A phenylalanine stood out at this site, carried on a target helix and met by both the middle and last helices of the binder. The target was an ECF-subfamily RNA polymerase sigma-70 factor from Pedobacter, and the binder was a three-helix minibinder of 65 residues.

Here is the target: MSNYREFSDVELIELLQSDGDFNGAFTVIYDHYFPPLVLHADRMLADMDLAKDIVQELFTKLFQQRKDIHINTSLKSYLYAAVRNRVFDNLKHAKVKMIYAEDFFAYVKDSPELADELVCLKELAKVIDSEIEKMPPKMREIFELSRKQFVSQKEIAKMLNVSENTVNNQIQRAIKKLRNNDFLQTRLIF

And here is the starting design: MMESREELQREFFRLARENELTPEEAEEGAYLLNAILTQMAIHSDDPEKSQRIYDLAKRFLDSIR

Predicted starting complex, target first:
Amino acid sequence: MSNYREFSDVELIELLQSDGDFNGAFTVIYDHYFPPLVLHADRMLADMDLAKDIVQELFTKLFQQRKDIHINTSLKSYLYAAVRNRVFDNLKHAKVKMIYAEDFFAYVKDSPELADELVCLKELAKVIDSEIEKMPPKMREIFELSRKQFVSQKEIAKMLNVSENTVNNQIQRAIKKLRNNDFLQTRLIF
Amino acid sequence: MMESREELQREFFRLARENELTPEEAEEGAYLLNAILTQMAIHSDDPEKSQRIYDLAKRFLDSIR
Repeated sequence: MSNYREFSDVELIELLQSDGDFNGAFTVIYDHYFPPLVLHADRMLADMDLAKDIVQELFTKLFQQRKDIHINTSLKSYLYAAVRNRVFDNLKHAKVKMIYAEDFFAYVKDSPELADELVCLKELAKVIDSEIEKMPPKMREIFELSRKQFVSQKEIAKMLNVSENTVNNQIQRAIKKLRNNDFLQTRLIF
Repeated sequence: MMESREELQREFFRLARENELTPEEAEEGAYLLNAILTQMAIHSDDPEKSQRIYDLAKRFLDSIR
């Protein structure tokens, strides 16, 4: 057992990207994150075997491209986002021929009422993003994990080593901040 | 409200799989669903508005083919 288990995530990333004992760093990251990441994937896929395959592929790629990856957030946030992205890539697996993908609006084009609502919804989503960027860092981290990365409050609590009540309180405070925005309060999505 | 959010998210991923959305389509769909769910949370103290937003979420999901 290596002493790398006492390293911070930052130290582990630095070691992983070095010419030193990157295998030791990888093993610690894998052991720590593989189980919770599989649960995260399974929540989206409802398929444990597929979830394991997706997370295993993520770690294979992380190791192979260790020096080339750019992590400008926390390692936790990076890995959870990477799982979500690979779940989306798996959705595409059933389409053998990939010529040119259409955006979501093209997919729902035969619903004119919804098309107008989708334009308004895009505007709303941009306002929400702007407000999220104004949030205090810890509140923003929790809210983004919950809303953008689809992490359950129970899992967020485990990740941040806090109570579920603390996570819920931060989410409710985030919602309160959003309620102060006049656009979000007055604009009703049809 | 927590259960409704997770149920709607799970339904979205099911529909995305069944309708073979591309990664780009799925990303945008999830982004838009999150905006609807955030609005539902913002208006959670107004049952009439919450119901209208929930109904929009259901129509949004039903539109995925």

Nothing was measured: every structure was computed, and every effect on binding was estimated from the modelled interface. Each mutant was made from the best design so far, the incumbent, and compared with it.

We begin with E20G, which left predicted binding about the same. The binder's Glu20, in the loop after helix 1, had rested against the target's Ala94, whereas glycine only grazed that surface. The contact seemed dispensable, but the starting design stayed the incumbent.

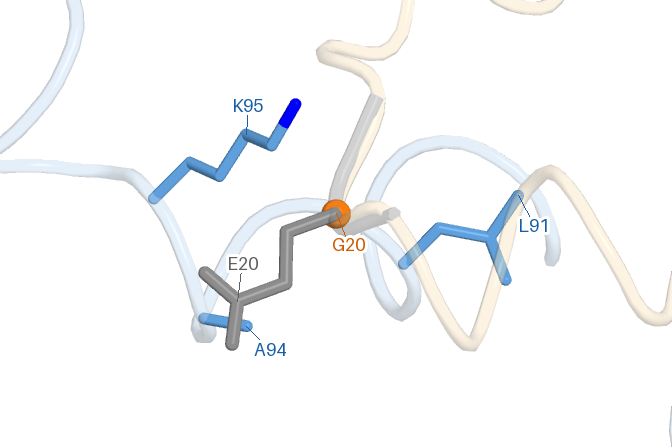
E20G near the target's Leu91, Ala94 and Lys95, with the old side chain gray, the new one orange and target residues blue. Dashes in these pictures mark polar contacts in a single prediction; only those that persist from model to model count as bonds in the text.

The next mutant combined F13A, E20K and S63Q, and predicted affinity was lower. In helix 1, Phe13 had lain against the target's Met44, Phe88 and Phe150; alanine reached only Met44. Lys20 found no lasting partner, while Gln63 in helix 3 kept the target's Val108 and added Leu114. Lost aromatic packing was a plausible cause, though it was not isolated.

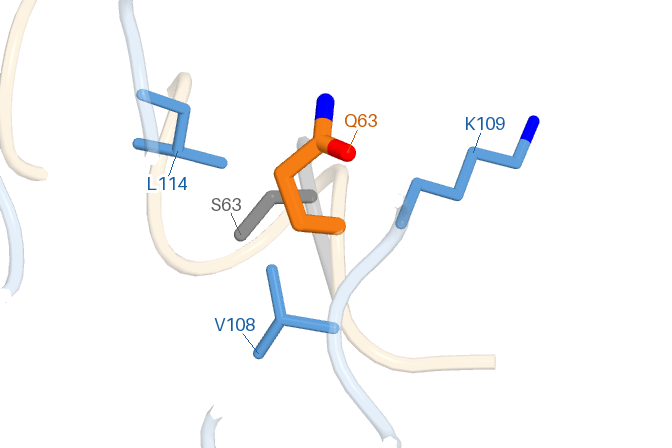
S63Q beside the target's Val108, Lys109 and Leu114.

L56K, in helix 3, ranked level with the incumbent. Lysine preserved leucine's contacts with the target's Ile189 and Phe190 and formed a salt bridge to Glu117. Its long stem and charged tip apparently suited this mixed surface without improving on leucine.

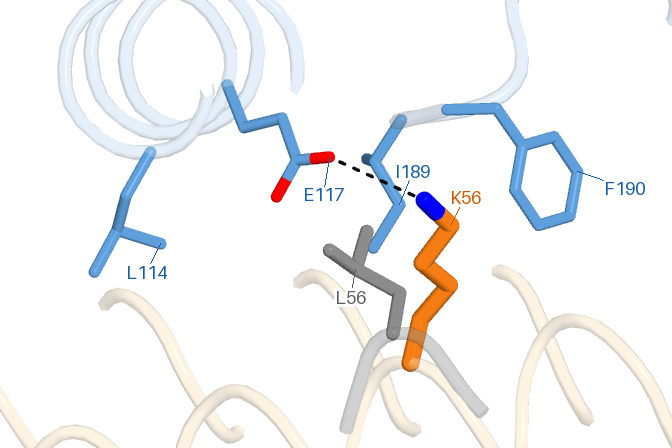
L56K with the target's Glu117, Ile189 and Phe190.

With R14N, L32V and A41L together, predicted binding was far weaker. Binder position 14 had no stable contact before or after. In helix 2, Leu32 had spanned the target's Phe104, Leu121 and Lys122, but valine met only Leu121. Leu41 retained alanine's contacts with the target's Ile175 and Arg179. Shorter reach at 32 may have mattered, as may extra bulk at 41.

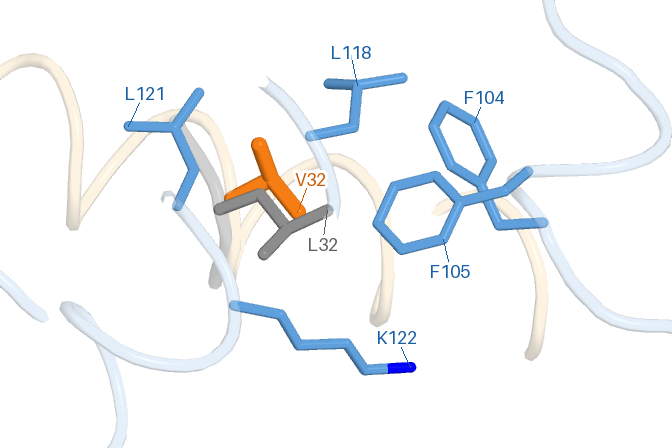
L32V among the target's Phe104, Leu121 and Lys122.

I36M made little difference to predicted affinity. At this helix 2 position both side chains leaned on the target's Leu121, suggesting that either hydrophobic shape would serve.

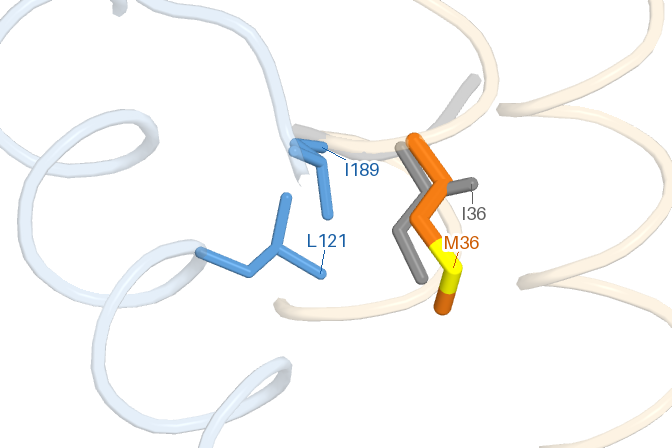
I36M near the target's Leu121 and Ile189.

A16G, A41G and R52F, one replacement per helix, were predicted to diminish binding sharply. Ala16 had only brushed the target's Leu91, and Arg52 its Phe190, while Ala41 had sat against its Ile175. The mutant could not be placed reliably on the target, so there were no new contacts to interpret. Glycine tends to loosen helices, which offered one possible explanation.

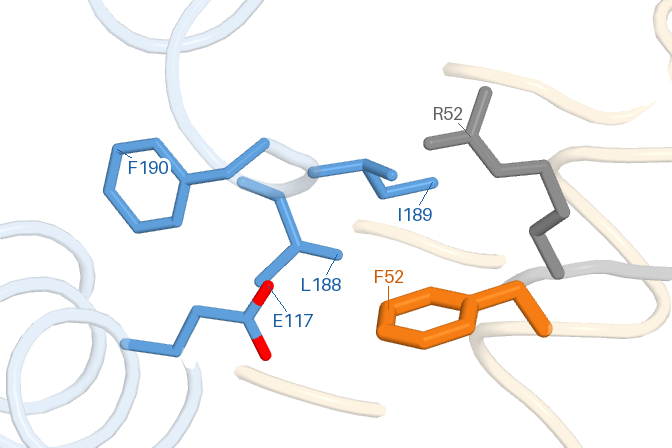
R52F with the target's Glu117, Ile189 and Phe190.

After E28F, in helix 2, predicted binding was essentially unchanged. Glutamate had touched the target's Phe104 and formed a salt bridge with Lys122. The ring instead lay against Ala101, Glu102, Phe105 and Lys122, seemingly an even trade of charge pairing for packing.

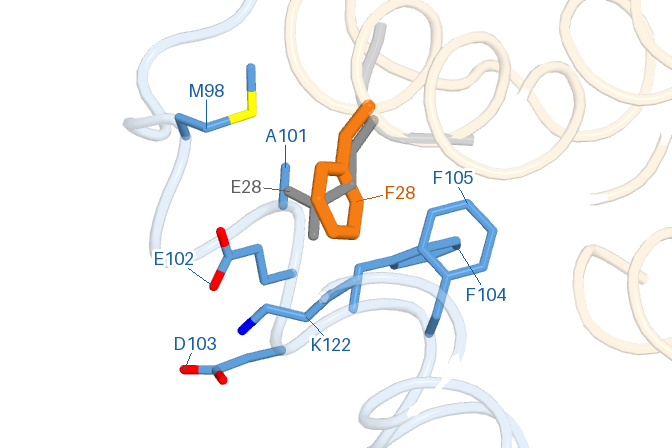
E28F beside the target's Ala101, Phe104, Phe105 and Lys122.

R59K, in helix 3, ranked about the same as the incumbent. Lysine maintained the salt bridge to the target's Glu117 and also touched Glu113, so either positive side chain appeared adequate.

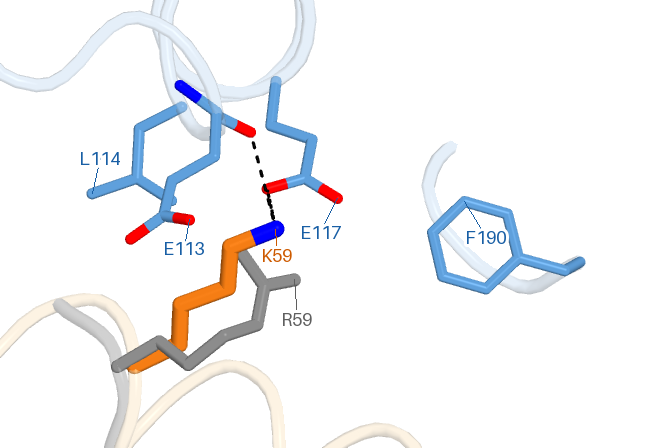
R59K near the target's Glu113 and Glu117.

Q39M was predicted to boost binding. In helix 2, glutamine had touched the target's Leu124 and hydrogen-bonded to the backbone of Leu184 and Arg187. Methionine gave up those bonds and nestled among Leu124, Ile128 and Leu184. A flexible nonpolar chain probably matched that greasy patch better than an amide, which is costly to strip of water. This mutant became the incumbent.

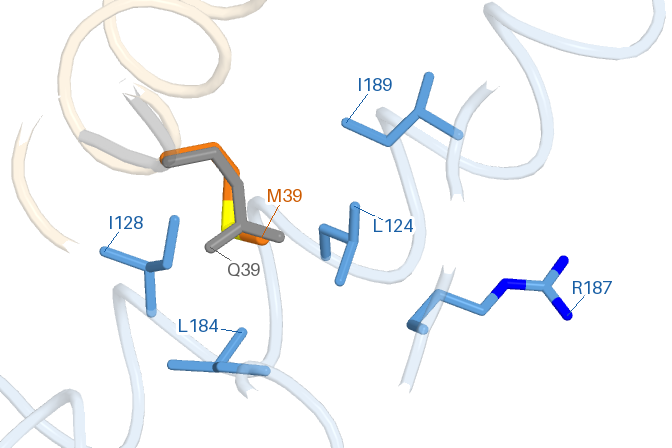
Q39M among the target's Leu124, Ile128 and Leu184.

On that background came Y31F, and predicted binding was weaker. The binder's Tyr31, in helix 2, had contacted the target's Ala125 and Asp129, with a hydrogen bond to the aspartate. Phenylalanine kept only Ala125. Since the replacement removed just a hydroxyl, that hydrogen bond was very likely useful.

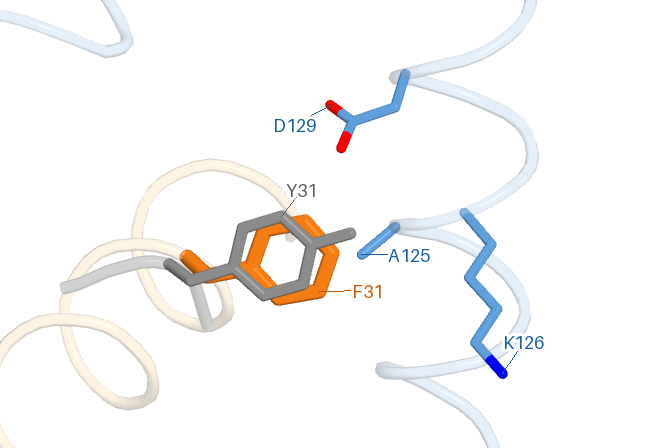
Y31F beside the target's Ala125, Lys126 and Asp129.

The mutant carrying A30G, A41P and R52V ranked far lower. Gly30 lost alanine's contact with the target's Phe150, and Val52 lost the contact that arginine made with the target's Phe190 in this incumbent. Pro41 still met the target's Ile175 and Arg179. Glycine and proline may both have destabilized helix 2, although the blame could not be divided.

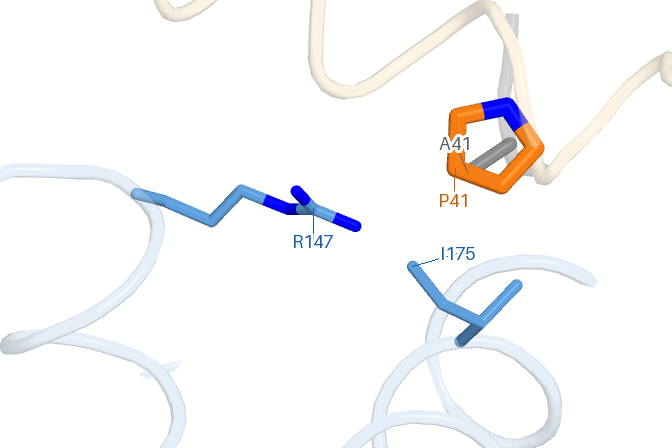
A41P with the target's Arg147 and Ile175.

For E28A, Y31L and L32V, all in helix 2, predicted affinity was much lower. Ala28 escaped the nearby negative charge of the target's Asp103 but surrendered the salt bridge to Lys122. Leu31 lost tyrosine's hold on the target's Ala125 and Asp129, and Val32 kept the target's Leu121 but not Lys122. These neighbouring losses may have added up.

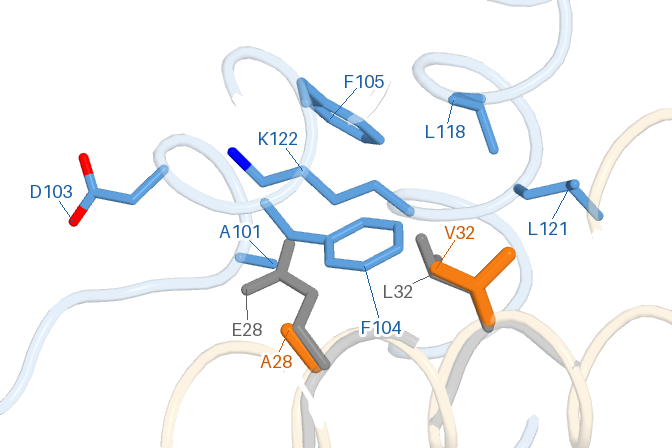
L32V and E28A near the target's Asp103, Phe104, Leu121 and Lys122.

G29S, A30I and I42V, along the same helix, were predicted to diminish binding. Ser29 had no persistent partner, and Ile30 added the target's Phe88 to its Phe150 contact. Val42 retained the target's Leu178 and Arg179 but no longer reached Leu184. That gap might have contributed, as might the larger residues at 29 and 30.

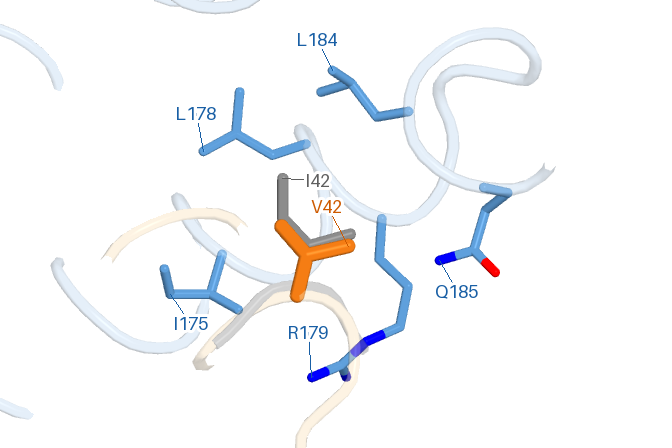
I42V among the target's Leu178, Arg179 and Leu184.

With R5D, E20G and E25Q, predicted binding was stronger. In helix 1, Arg5 had put a positive charge close to the target's Arg147; aspartate made a salt bridge there instead. Gly20 gave up the contacts that glutamate had by then with the target's Lys95. Gln25, in helix 2, kept the target's Tyr107 and added Phe104.

Turning repulsion into attraction was an appealing explanation, especially as E20G alone had been neutral earlier, but neither R5D nor E25Q was tested singly. All three replacements passed into the new incumbent.

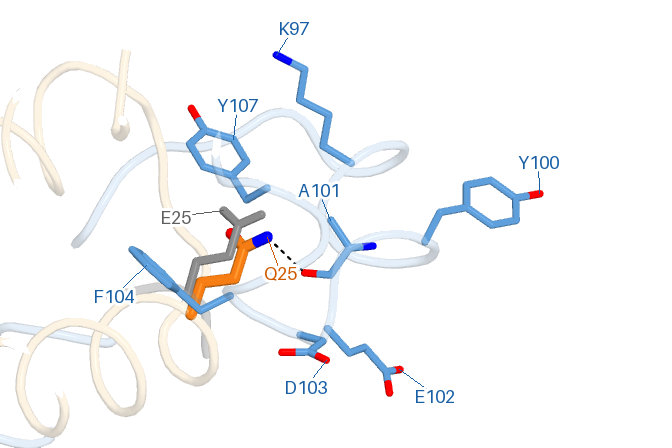
E25Q beside the target's Asp103, Phe104 and Tyr107.

F60V, in helix 3, left predicted affinity roughly where it was. Valine lost phenylalanine's contact with the target's Leu118 but kept Phe104, and the binder's Ile64 picked up the target's Tyr107. The large ring seemed unnecessary, though the incumbent retained it.

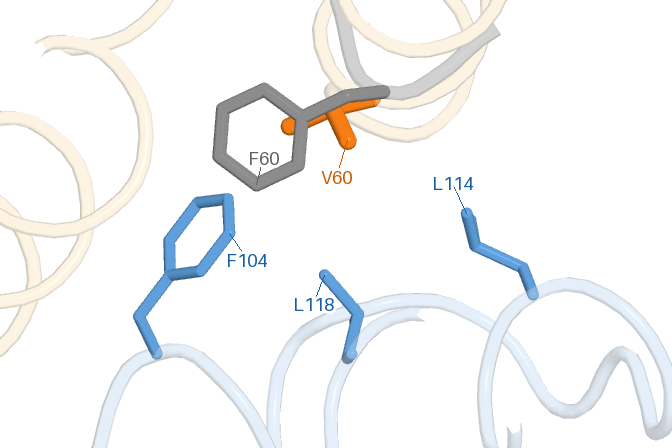
F60V with the target's Phe104, Leu114 and Leu118.

Combining S4T, N34S and F60V produced no clear change in predicted binding. Position 4, in helix 1, had no regular partner either way. In helix 2, Ser34 kept asparagine's hydrogen bond to the backbone of the target's Arg147 while losing its packing against Arg147 and Phe150, and Val60 again met only the target's Phe104. The hydrogen bond may have been enough at 34. None of these replacements was kept.

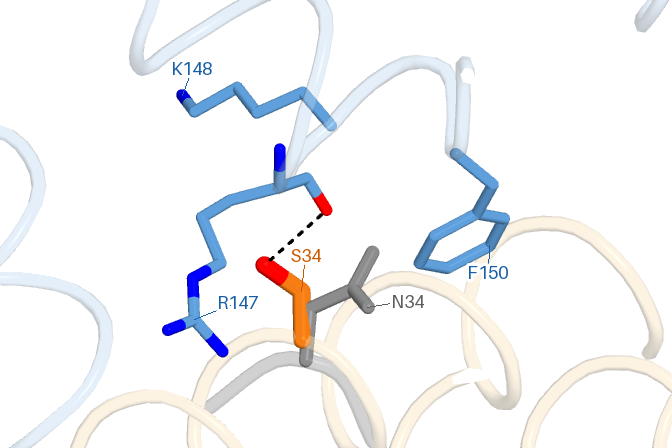
N34S near the target's Arg147, Lys148 and Phe150.

So the best design carried R5D, E20G, E25Q and Q39M. It ranked far higher than the start, and its interface was predicted with confidence.

Here is its sequence: MMESDEELQREFFRLARENGLTPEQAEEGAYLLNAILTMMAIHSDDPEKSQRIYDLAKRFLDSIR

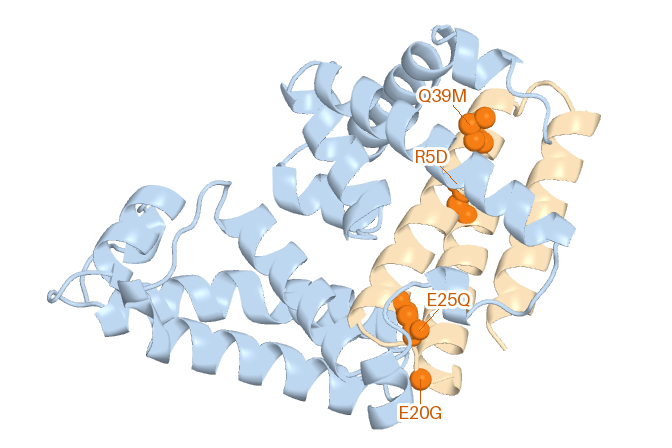
The whole final complex, with the target pale blue, the binder pale orange and the side chains changed by R5D, E20G, E25Q and Q39M as orange spheres.

What, then, did this target want from a binder? The predictions favored an interface built along helix 2. The clearest evidence was for a nonpolar methionine at 39, facing the target's Leu124, Ile128 and Leu184, and a tyrosine at 31, offering its hydroxyl to the target's Asp129. With less certainty, because the replacements came in groups, they favored leucine at 32, isoleucine at 42, alanine at 41 and an aromatic ring at 13, along with glutamine at 25 and an acid at 5 opposite the target's Arg147.

Binder positions 20, 28, 34, 36, 56, 59 and 60 each tolerated an alternative. What the predictions argued against was removing the hydroxyl at 31 and, more tentatively, trimming the hydrophobic side chains at 13, 32 and 42, or introducing glycine or proline into the helices.